Researcher: A lone lysine sits among the site residues on the mostly helical face of this target, a gpW family protein from Candidatus Vondammii sp. HM_W22. The binder is an antibody Fv, numbered sequentially along each chain.

The target sequence is: MDCTTRLAEAKTALHNLQMGESIVNVSYNGRLTTYTPADIDKLSAYISRLGVECDESSTGSGRRGAIMFRG

The starting binder is: VH: EVQLVQSGAEVKKPGASVKVSCKASGYTFTSYFIYWVRQAPGQGLEWIGEIVTSNGKTNFNEKFKSRATLTVDTSTSTAYLELSSLRSEDTAVYYCARGYLMRYWGQGTLVTVSS VL: DIQMTQSPSSLSASVGDRVTITCKASQNVKDNLAWFQQKPGKAPKGLIYSASRLQSGVPSRFSGSGSGTDFTLTISSLQPEDFATYYCQQNLYLSLTFGQGTKVEIK

The two are predicted to dock like this:
């Protein structure tokens, strides 16, 4: 499952918890992780981390040209 | 280099539809969301919606959900916004932006709705 | 629906001034807060993501702070190119929202 699909799923799960669902499931590597309202902070942290990851994965941080260092 | 190049300005009458294109280059198109944002003259930024480019899943600002359509053509790396039943208050510059961080933006497309 | 409220709506400042802009979220957005700069006739440009992290190529005079609901953008020494409108934005929830903007003008 690609990064942007995982991010969309996680944001939907957070929305459903905030709308009053007792539990939500988020897929990760073929497994379901269960979140409850007590886990809103964990899910929020996951979304934040995943959002940054998705933006960095294909373009990456810029690599400079070869840099020579002497100690 | 990442680029988002949008289609040109449009003039429309009330009740018409407009379709704005956003052609992406310099990266793997299906790896990032495309967001659509508009800005009415003298006003702030207003989110319209987003599309997952790998599978077409969309999410909209509720204000636009009944009139906006987002699509992608992965063979041309192009995203599209269609807005129907245009009103004068839809006059705005429409932007596409790439990725969760919205780091790269198109140049904007002015859509003018007037009688 | 989450609302992002910026203060002030506009301000006048001189080159060299320290400028502080605040953004208040109606709900906890954790650190999912970004700041954008927009000059007239141009697309917005990202400055800060994750509340306090500088986007690549953004001068170090820009900094962001805060978490949860209260956030601040600071320009430590205003430069001529910094006269612009600044927007905060959250992207934690399904409904992505921008603040109403803060216009920084020449005094």
């Amino acid at each position: 499952m690609d990064c942007t699909t995982r991010l969309a799923e996680a944001k939907t799960a957070l929305h459903n918890l905030q709308m009053g669902e007792s539990i939500v499931n988020v897929s990760y590597n073929g497994r379901l992780t269960t979140y409850t309202p007590a886990d809103i902070d964990k899910l929020s942290a996951y979304i934040s981390r995943l959002g940054v990851e998705c933006d960095e994965s294909s373009t990456g941080s810029g690599r400079r040209g070869a840099i020579m260092f002497r100690g | 280099e990442v680029q988002l190049v949008q289609s040109g300005a449009e003039v429309k009458k009330p009740g018409a539809s407009v379709k704005v294109s956003c052609k992406a280059s310099g990266y793997t198109f299906t790896s990032y969301f495309i967001y659509w944002v508009r800005q009415a003259p003298g006003q702030g930024l207003e989110w319209i919606g987003e599309i997952v480019t790998s599978n077409g899943k969309t999410n909209f600002n509720e204000k636009f959900k009944s009139r906006a359509t987002l699509t992608v053509d992965t063979s041309t790396s192009t995203a599209y916004l269609e807005l129907s039943s245009l009103r004068s208050e839809d006059t705005a510059v429409y932007y596409c932006a790439r990725g969760y961080l919205m780091r790269y933006w198109g140049q904007g497309t002015l859509v003018t709705v007037s009688s | 629906d989450i609302q992002m409220t910026q203060s002030p709506s506009s301000l006048s400042a001189s080159v060299g001034d320290r400028v502080t802009i605040t953004c208040k979220a109606s709900q906890n957005v954790k650190d999912n807060l970004a700041w954008f700069q927009q000059k007239p006739g141009k697309a917005p440009k990202g400055l800060i993501y994750s509340a306090s992290r500088l986007q690549s190529g953004v001068p170090s005079r820009f900094s962001g702070s805060g978490s949860g609901t209260d956030f601040t953008l600071t320009i430590s020494s205003l430069q001529p190119e910094d006269f612009a409108t600044y927007y905060c934005q959250q992207n934690l929830y399904l409904s992505l929202t921008f603040g109403q903007g803060t216009k920084v003008e020449i005094k």

How do they meet?

Modeller: That lysine, target K11, hydrogen-bonds to light-chain N91 and the backbone of light-chain Y93. The light chain also covers target L14, S44 and I47, while the heavy chain lies over target T4, L7 and D55. Every structure here, and every gain, loss or tie, is a computational estimate, not a measurement. Each round is compared with the parent sequence, the best design so far.

Researcher: With light-chain N32→I, is binding to the target tightened or loosened?

Modeller: Tightened, the prediction says. In CDR-L1, the asparagine only grazes target S44 and S48, whereas isoleucine rests against S48. Light-chain N91 also gains a backbone hydrogen bond to target K11. A branched, nonpolar side chain probably fits this helix surface more snugly. I32 joins the parent sequence.

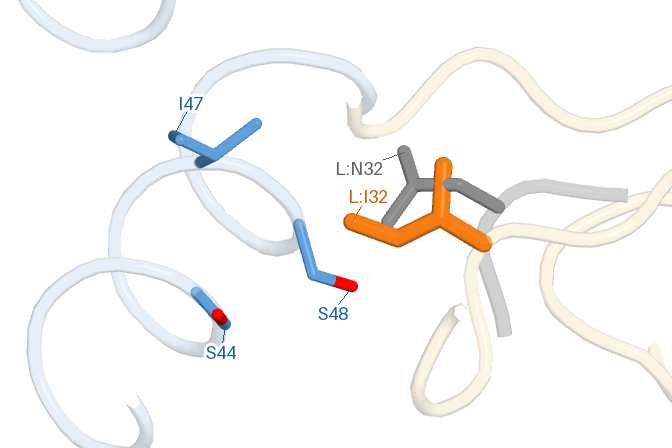
Light-chain N32→I near target S44, I47 and S48, with the old side chain gray, the new one orange and target residues blue. Throughout, dashed lines are the polar contacts of just the one model drawn; a bond that most other predictions lack is treated as absent in the text.

Researcher: Light-chain N91→G: keep or toss, binding-wise?

Modeller: Toss; predicted binding worsens. This CDR-L3 asparagine holds target K11 through both side chain and backbone, and glycine makes no lasting contact. Light-chain D31, L92 and Y93 lose contacts too, suggesting that N91 helps organize its surroundings.

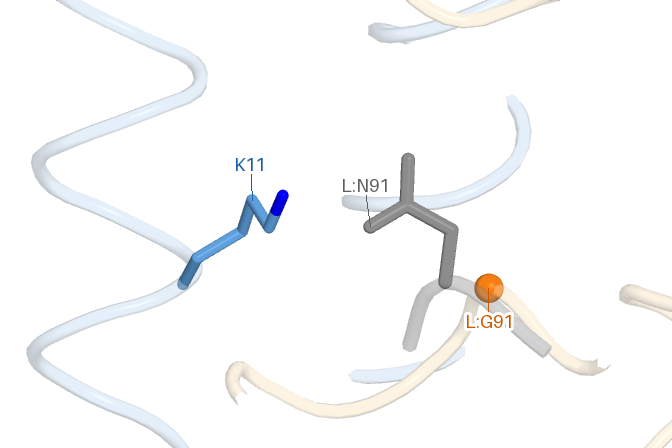
Light-chain N91→G beside target K11.

Researcher: Identify the impact of heavy-chain Y100→Q on binding strength.

Modeller: Computed strength decreases. Like the CDR-H3 tyrosine, glutamine touches target L7 and G51 and bonds through its backbone to D55. It even adds a hydrogen bond to target K11, though light-chain Y93 loses its own. The broad aromatic ring probably covers this patch better.

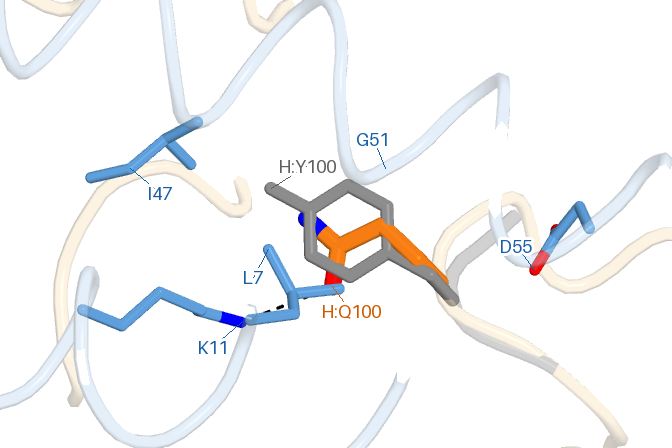
Heavy-chain Y100→Q among target L7, K11, G51 and D55.

Researcher: Does light-chain S50→E tighten or loosen binding?

Modeller: It loosens it in the model. The CDR-L2 serine only brushes target V52. Glutamate reaches target S48 with a hydrogen bond, but light-chain D31 loses its bond to that serine. The trade may simply bury an extra charge for no benefit.

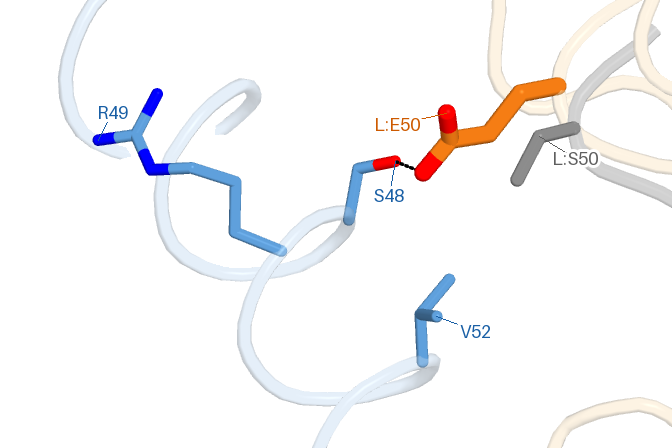
Light-chain S50→E near target S48, R49 and V52.

Researcher: Keep or toss light-chain L94→I?

Modeller: Toss; binding is expected to weaken. The CDR-L3 leucine lies against target K11, T12 and H15, and isoleucine gives up T12. The binder shifts, and light-chain N91 and Y93 lose their backbone bonds to K11, although heavy-chain E50 gains a salt bridge there. Branching nearer the backbone seems to suit this spot poorly.

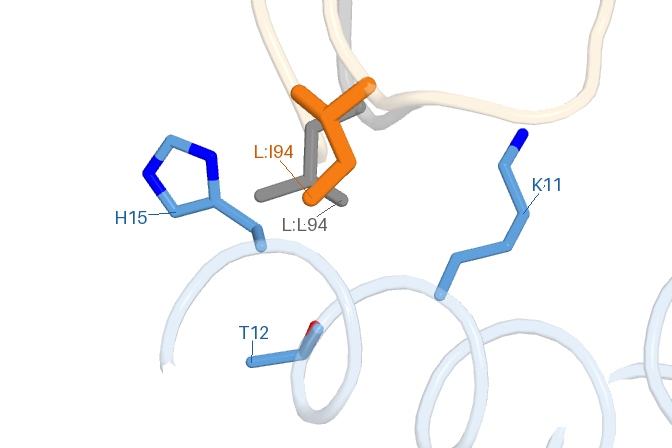
Light-chain L94→I against target K11, T12 and H15.

Researcher: What is the impact of heavy-chain N55→F?

Modeller: Predicted binding strength falls sharply. This CDR-H2 asparagine hydrogen-bonds to target T5, which a phenyl ring cannot do. The variant has no reliable docked arrangement, so blaming the lost bond or the added bulk remains an inference.

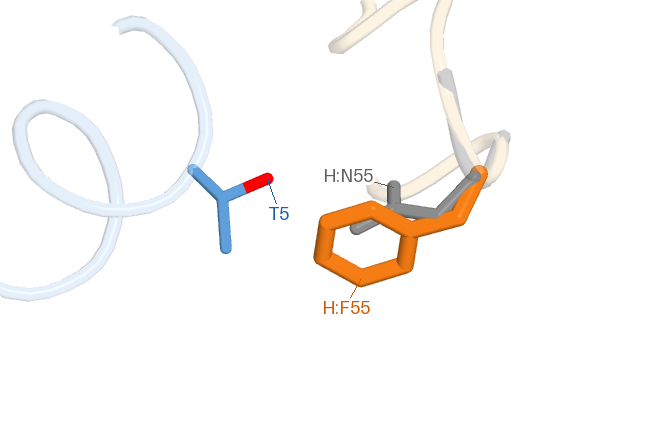
Heavy-chain N55→F beside target T5.

Researcher: With light-chain K30→Y, is binding tightened or loosened?

Modeller: Tightened, going by the prediction. The CDR-L1 lysine forms a salt bridge with target D41 and touches S44. Tyrosine hydrogen-bonds to D41 instead and lies against both residues. Exposed salt bridges often contribute little, and a ring that adds surface while keeping a polar link may offer more. Y30 enters the parent sequence.

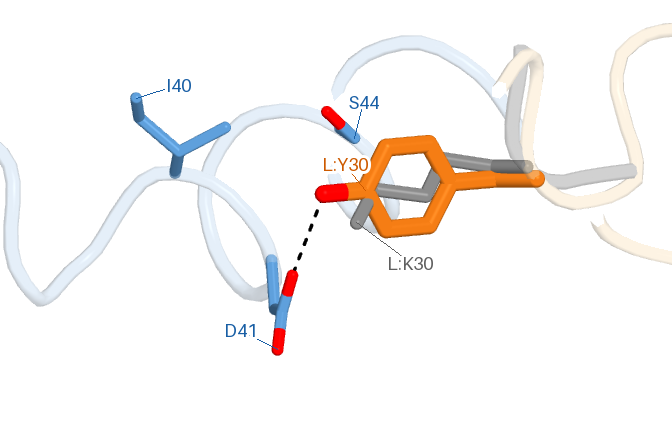
Light-chain K30→Y near target I40, D41 and S44.

Researcher: Heavy-chain G99→A: keep or toss?

Modeller: Toss; modelled binding is far worse. The CDR-H3 glycine hardly meets target D55, yet adding a methyl group leaves no trustworthy pose. The loop may need glycine's small size or backbone freedom to position heavy-chain Y100 and L101.

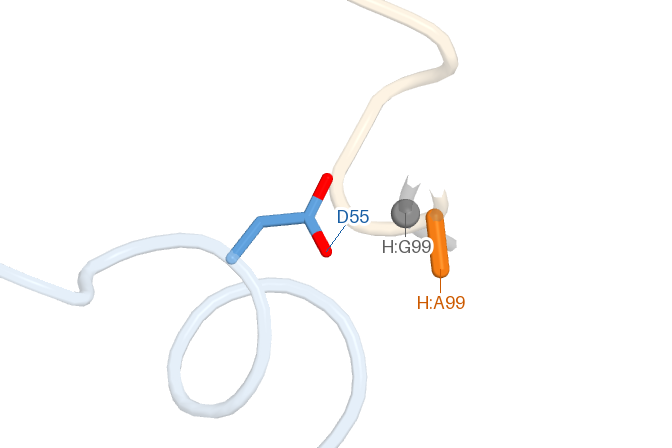
Heavy-chain G99→A, laid onto the earlier design's pose, near target D55.

Researcher: Identify the effect of light-chain S95→P.

Modeller: Binding strength is predicted to decrease. Neither residue has a steady target contact at this CDR-L3 position, so the effect looks indirect. Light-chain N91 loses its backbone bond to target K11, heavy-chain E50 pairs with that lysine, and contacts around target T4 and T5 rearrange. Proline's rigid backbone may reshape the loop.

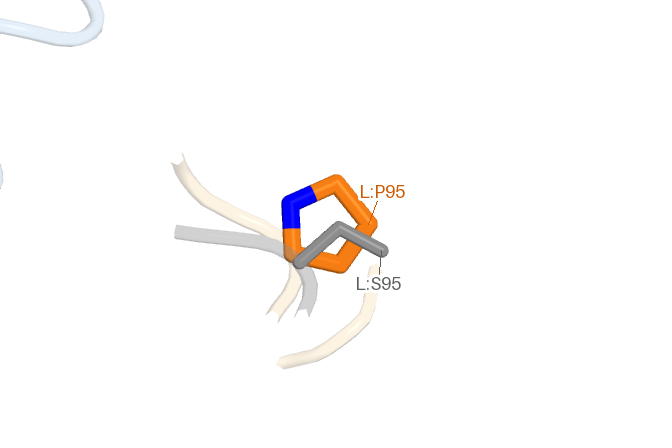
Light-chain S95→P, with no target residue close enough to be drawn.

Researcher: Is binding tighter or looser with light-chain I32→R?

Modeller: Much looser, by the model's estimate. Isoleucine nestles against target I47 and S48. Arginine hydrogen-bonds to target S44 and still touches S48, but leaves I47. The pose moves, and light-chain Y30 loses its bond to target D41. Taken with the original asparagine, this suggests a preference for a compact, nonpolar side chain.

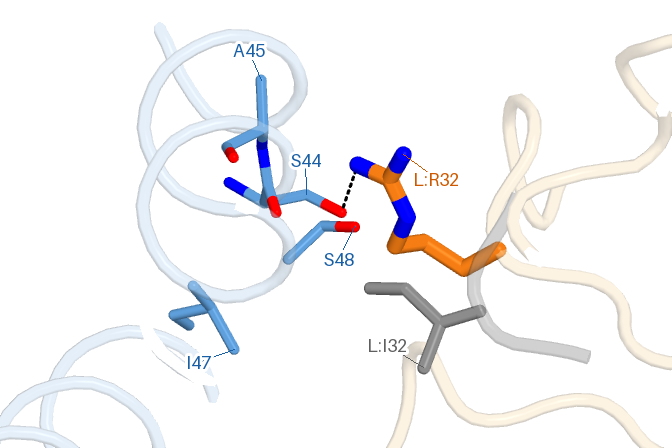
Light-chain I32→R near target S44, I47 and S48.

Researcher: And heavy-chain S31→N, keep or toss?

Modeller: Either; predicted binding is about the same. Both small polar residues merely skim target T4 and C54 from CDR-H1, so little is at stake. The parent sequence retains serine.

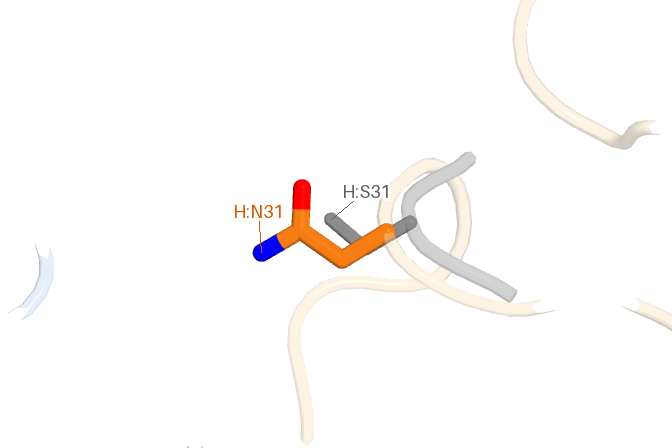
Heavy-chain S31→N, with no target residue close enough to be drawn.

Researcher: How does heavy-chain F33→E affect binding strength?

Modeller: It drops steeply in the prediction. The CDR-H1 phenylalanine covers target T4, L7 and A8, a largely nonpolar patch. With glutamate, no dependable complex emerges, plausibly because a charge is a poor replacement for a ring there.

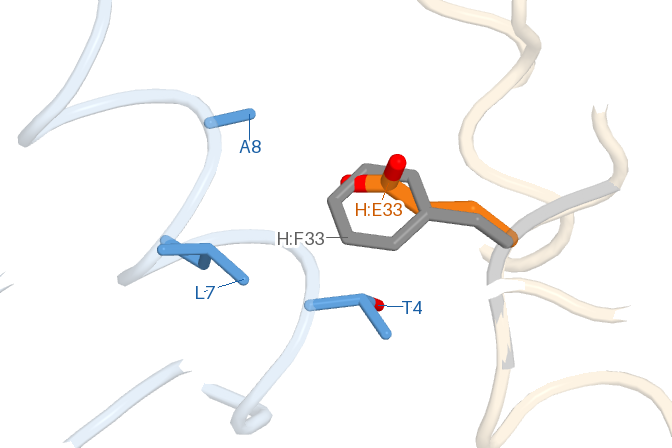
Heavy-chain F33→E, laid onto the earlier design's pose, near target T4, L7 and A8.

Researcher: With heavy-chain Y100→R, is binding tightened or loosened?

Modeller: Greatly loosened, as computed. Tyrosine sits against target L7 and G51 with its backbone bonded to D55, while the arginine variant cannot be placed with confidence. Like glutamine it lacks the aromatic ring, and its positive charge near target K11 could add to the cost.

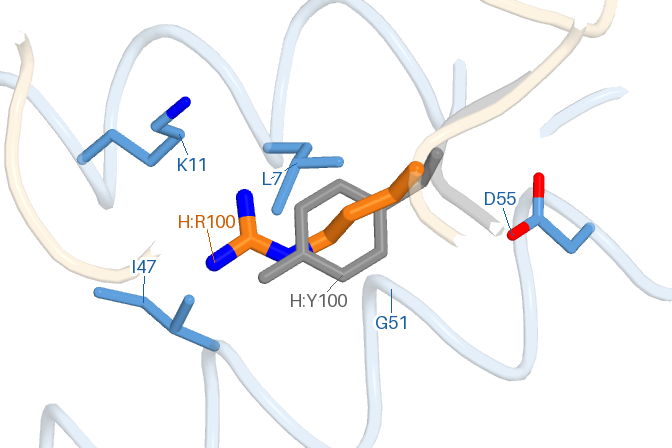
Heavy-chain Y100→R among target L7, K11, G51 and D55.

Researcher: Heavy-chain Y100→Q again, now that the parent sequence has light-chain Y30: keep or toss?

Modeller: Toss; modelled binding worsens. Glutamine again preserves the contacts with target L7, G51 and D55 and bonds to K11. But light-chain N91 and Y93 lose their backbone bonds to K11, and heavy-chain N55 loses target T5. The new bond appears to compete with existing ones.

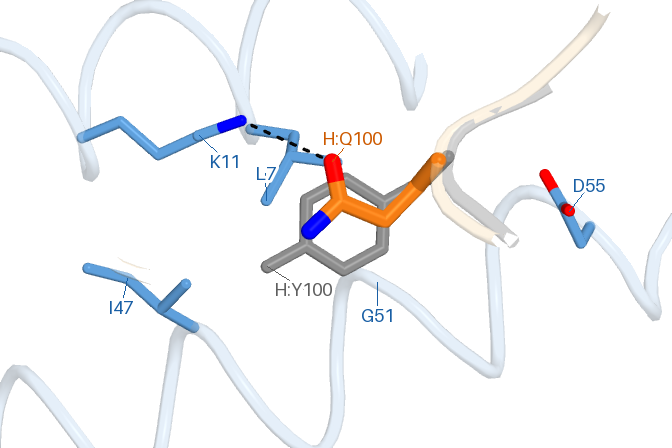
Heavy-chain Y100→Q near target L7, K11, I47 and D55.

Researcher: Identify the impact of heavy-chain L101→Y.

Modeller: Predicted binding strength increases. This CDR-H3 position keeps its backbone bond to target D55 but loses leucine's side-chain contact with it. Heavy-chain Y100 now leans on target K11, while heavy-chain F33 loses target A8 and light-chain Y93 its bond to K11. These contacts do not clearly explain the gain. Y101 is carried into the parent sequence.

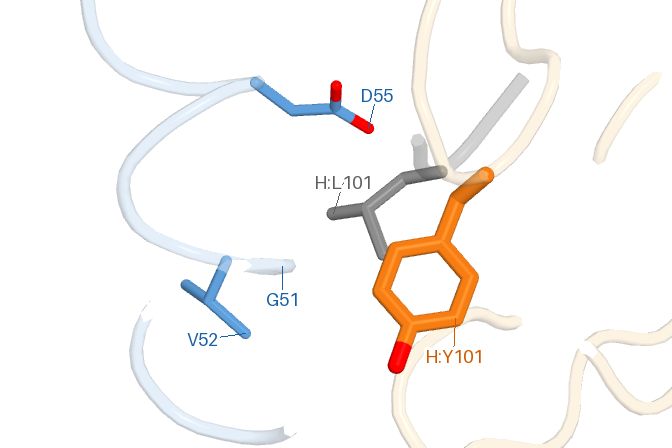
Heavy-chain L101→Y near target G51, V52 and D55.

Researcher: Does light-chain D31→R tighten or loosen binding?

Modeller: It is expected to loosen it. The CDR-L1 aspartate accepts a hydrogen bond from target S48, and arginine finds no stable partner. Heavy-chain Y32 gains a bond to the backbone of target S57, apparently too little to compensate.

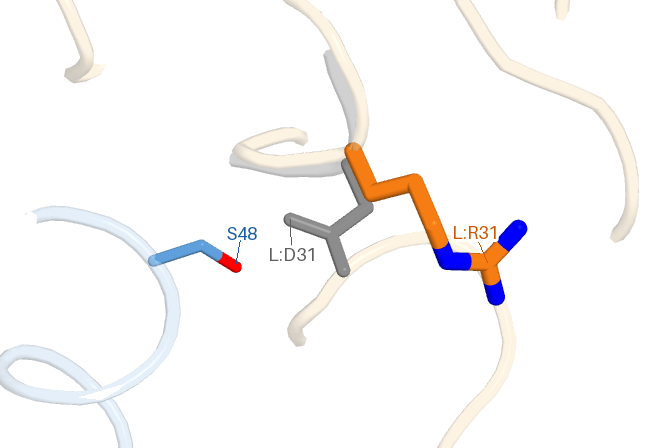
Light-chain D31→R beside target S48.

Researcher: Light-chain Y49→W: keep or toss?

Modeller: Either; computed binding barely changes. This framework tyrosine only grazes target V52 and E56. Tryptophan makes fuller contact with V52, and heavy-chain R103 engages target D55, yet the added contacts bring no clear benefit. Tyrosine stays.

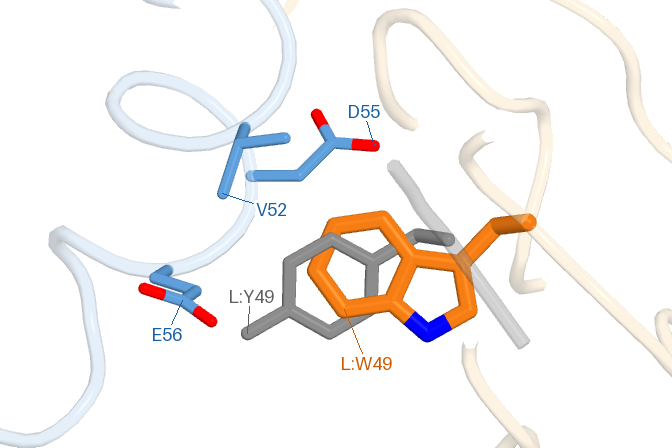
Light-chain Y49→W near target V52, D55 and E56.

Researcher: What does heavy-chain G99→D do to binding strength?

Modeller: The predicted strength decreases greatly. Where glycine scarcely touches target D55, aspartate presses against it, bringing like charges together, and a new bond from heavy-chain R103 to the D55 backbone does not rescue it. Repulsion probably contributes, but neutral alanine also fares very badly, so having a side chain at all may be the main problem.

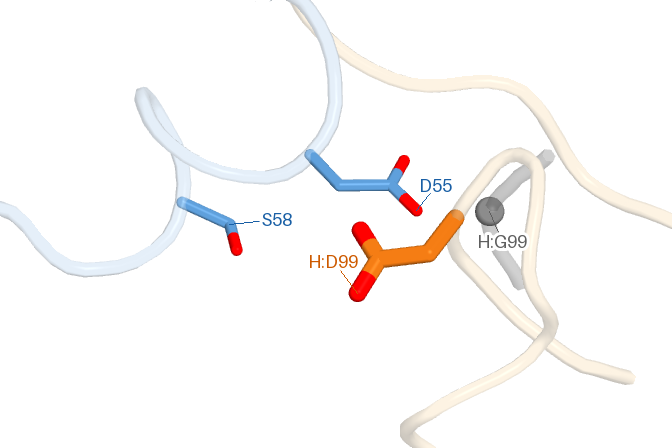
Heavy-chain G99→D near target D55 and S58.

Researcher: Which design comes out best overall?

Modeller: The one combining light-chain N32→I, light-chain K30→Y and heavy-chain L101→Y. It is predicted to bind far better than the start, with a confidently modelled interface, though real binding remains unknown.

Its sequence is: VH: EVQLVQSGAEVKKPGASVKVSCKASGYTFTSYFIYWVRQAPGQGLEWIGEIVTSNGKTNFNEKFKSRATLTVDTSTSTAYLELSSLRSEDTAVYYCARGYYMRYWGQGTLVTVSS VL: DIQMTQSPSSLSASVGDRVTITCKASQNVYDILAWFQQKPGKAPKGLIYSASRLQSGVPSRFSGSGSGTDFTLTISSLQPEDFATYYCQQNLYLSLTFGQGTKVEIK

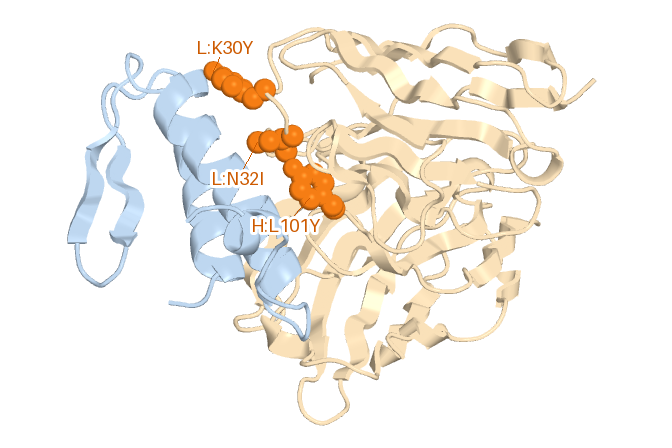
The whole final complex, with the target pale blue, the binder pale orange and side chains that differ from the start shown as orange spheres.

Researcher: So what does this target want from a binder?

Modeller: In the light chain, the predictions favor asparagine at 91 to hold target K11, and leucine at 94 across target K11, T12 and H15. Along target D41 to S48, they favor tyrosine at 30, aspartate at 31 and a compact hydrophobic residue such as isoleucine at 32. Light-chain L92 and Y93 cover target L14, though no substitution tests them.

In the heavy chain, they favor aromatic rings at 33 and 100 over target L7, and asparagine at 55 to bond with target T5. Glycine at 99 and tyrosine at 101 are preferred in the loop whose backbone grips target D55. Heavy-chain 31 and light-chain 49 tolerate the similar residues tried.

The predictions argue against a side chain at heavy-chain 99, a bulky ring at heavy-chain 55, and charges replacing the rings over target L7. In the light chain, they disfavor arginine at 31 or 32, glutamate at 50 and proline at 95. They also warn against new polar contacts that displace established ones, especially around target K11 and S48.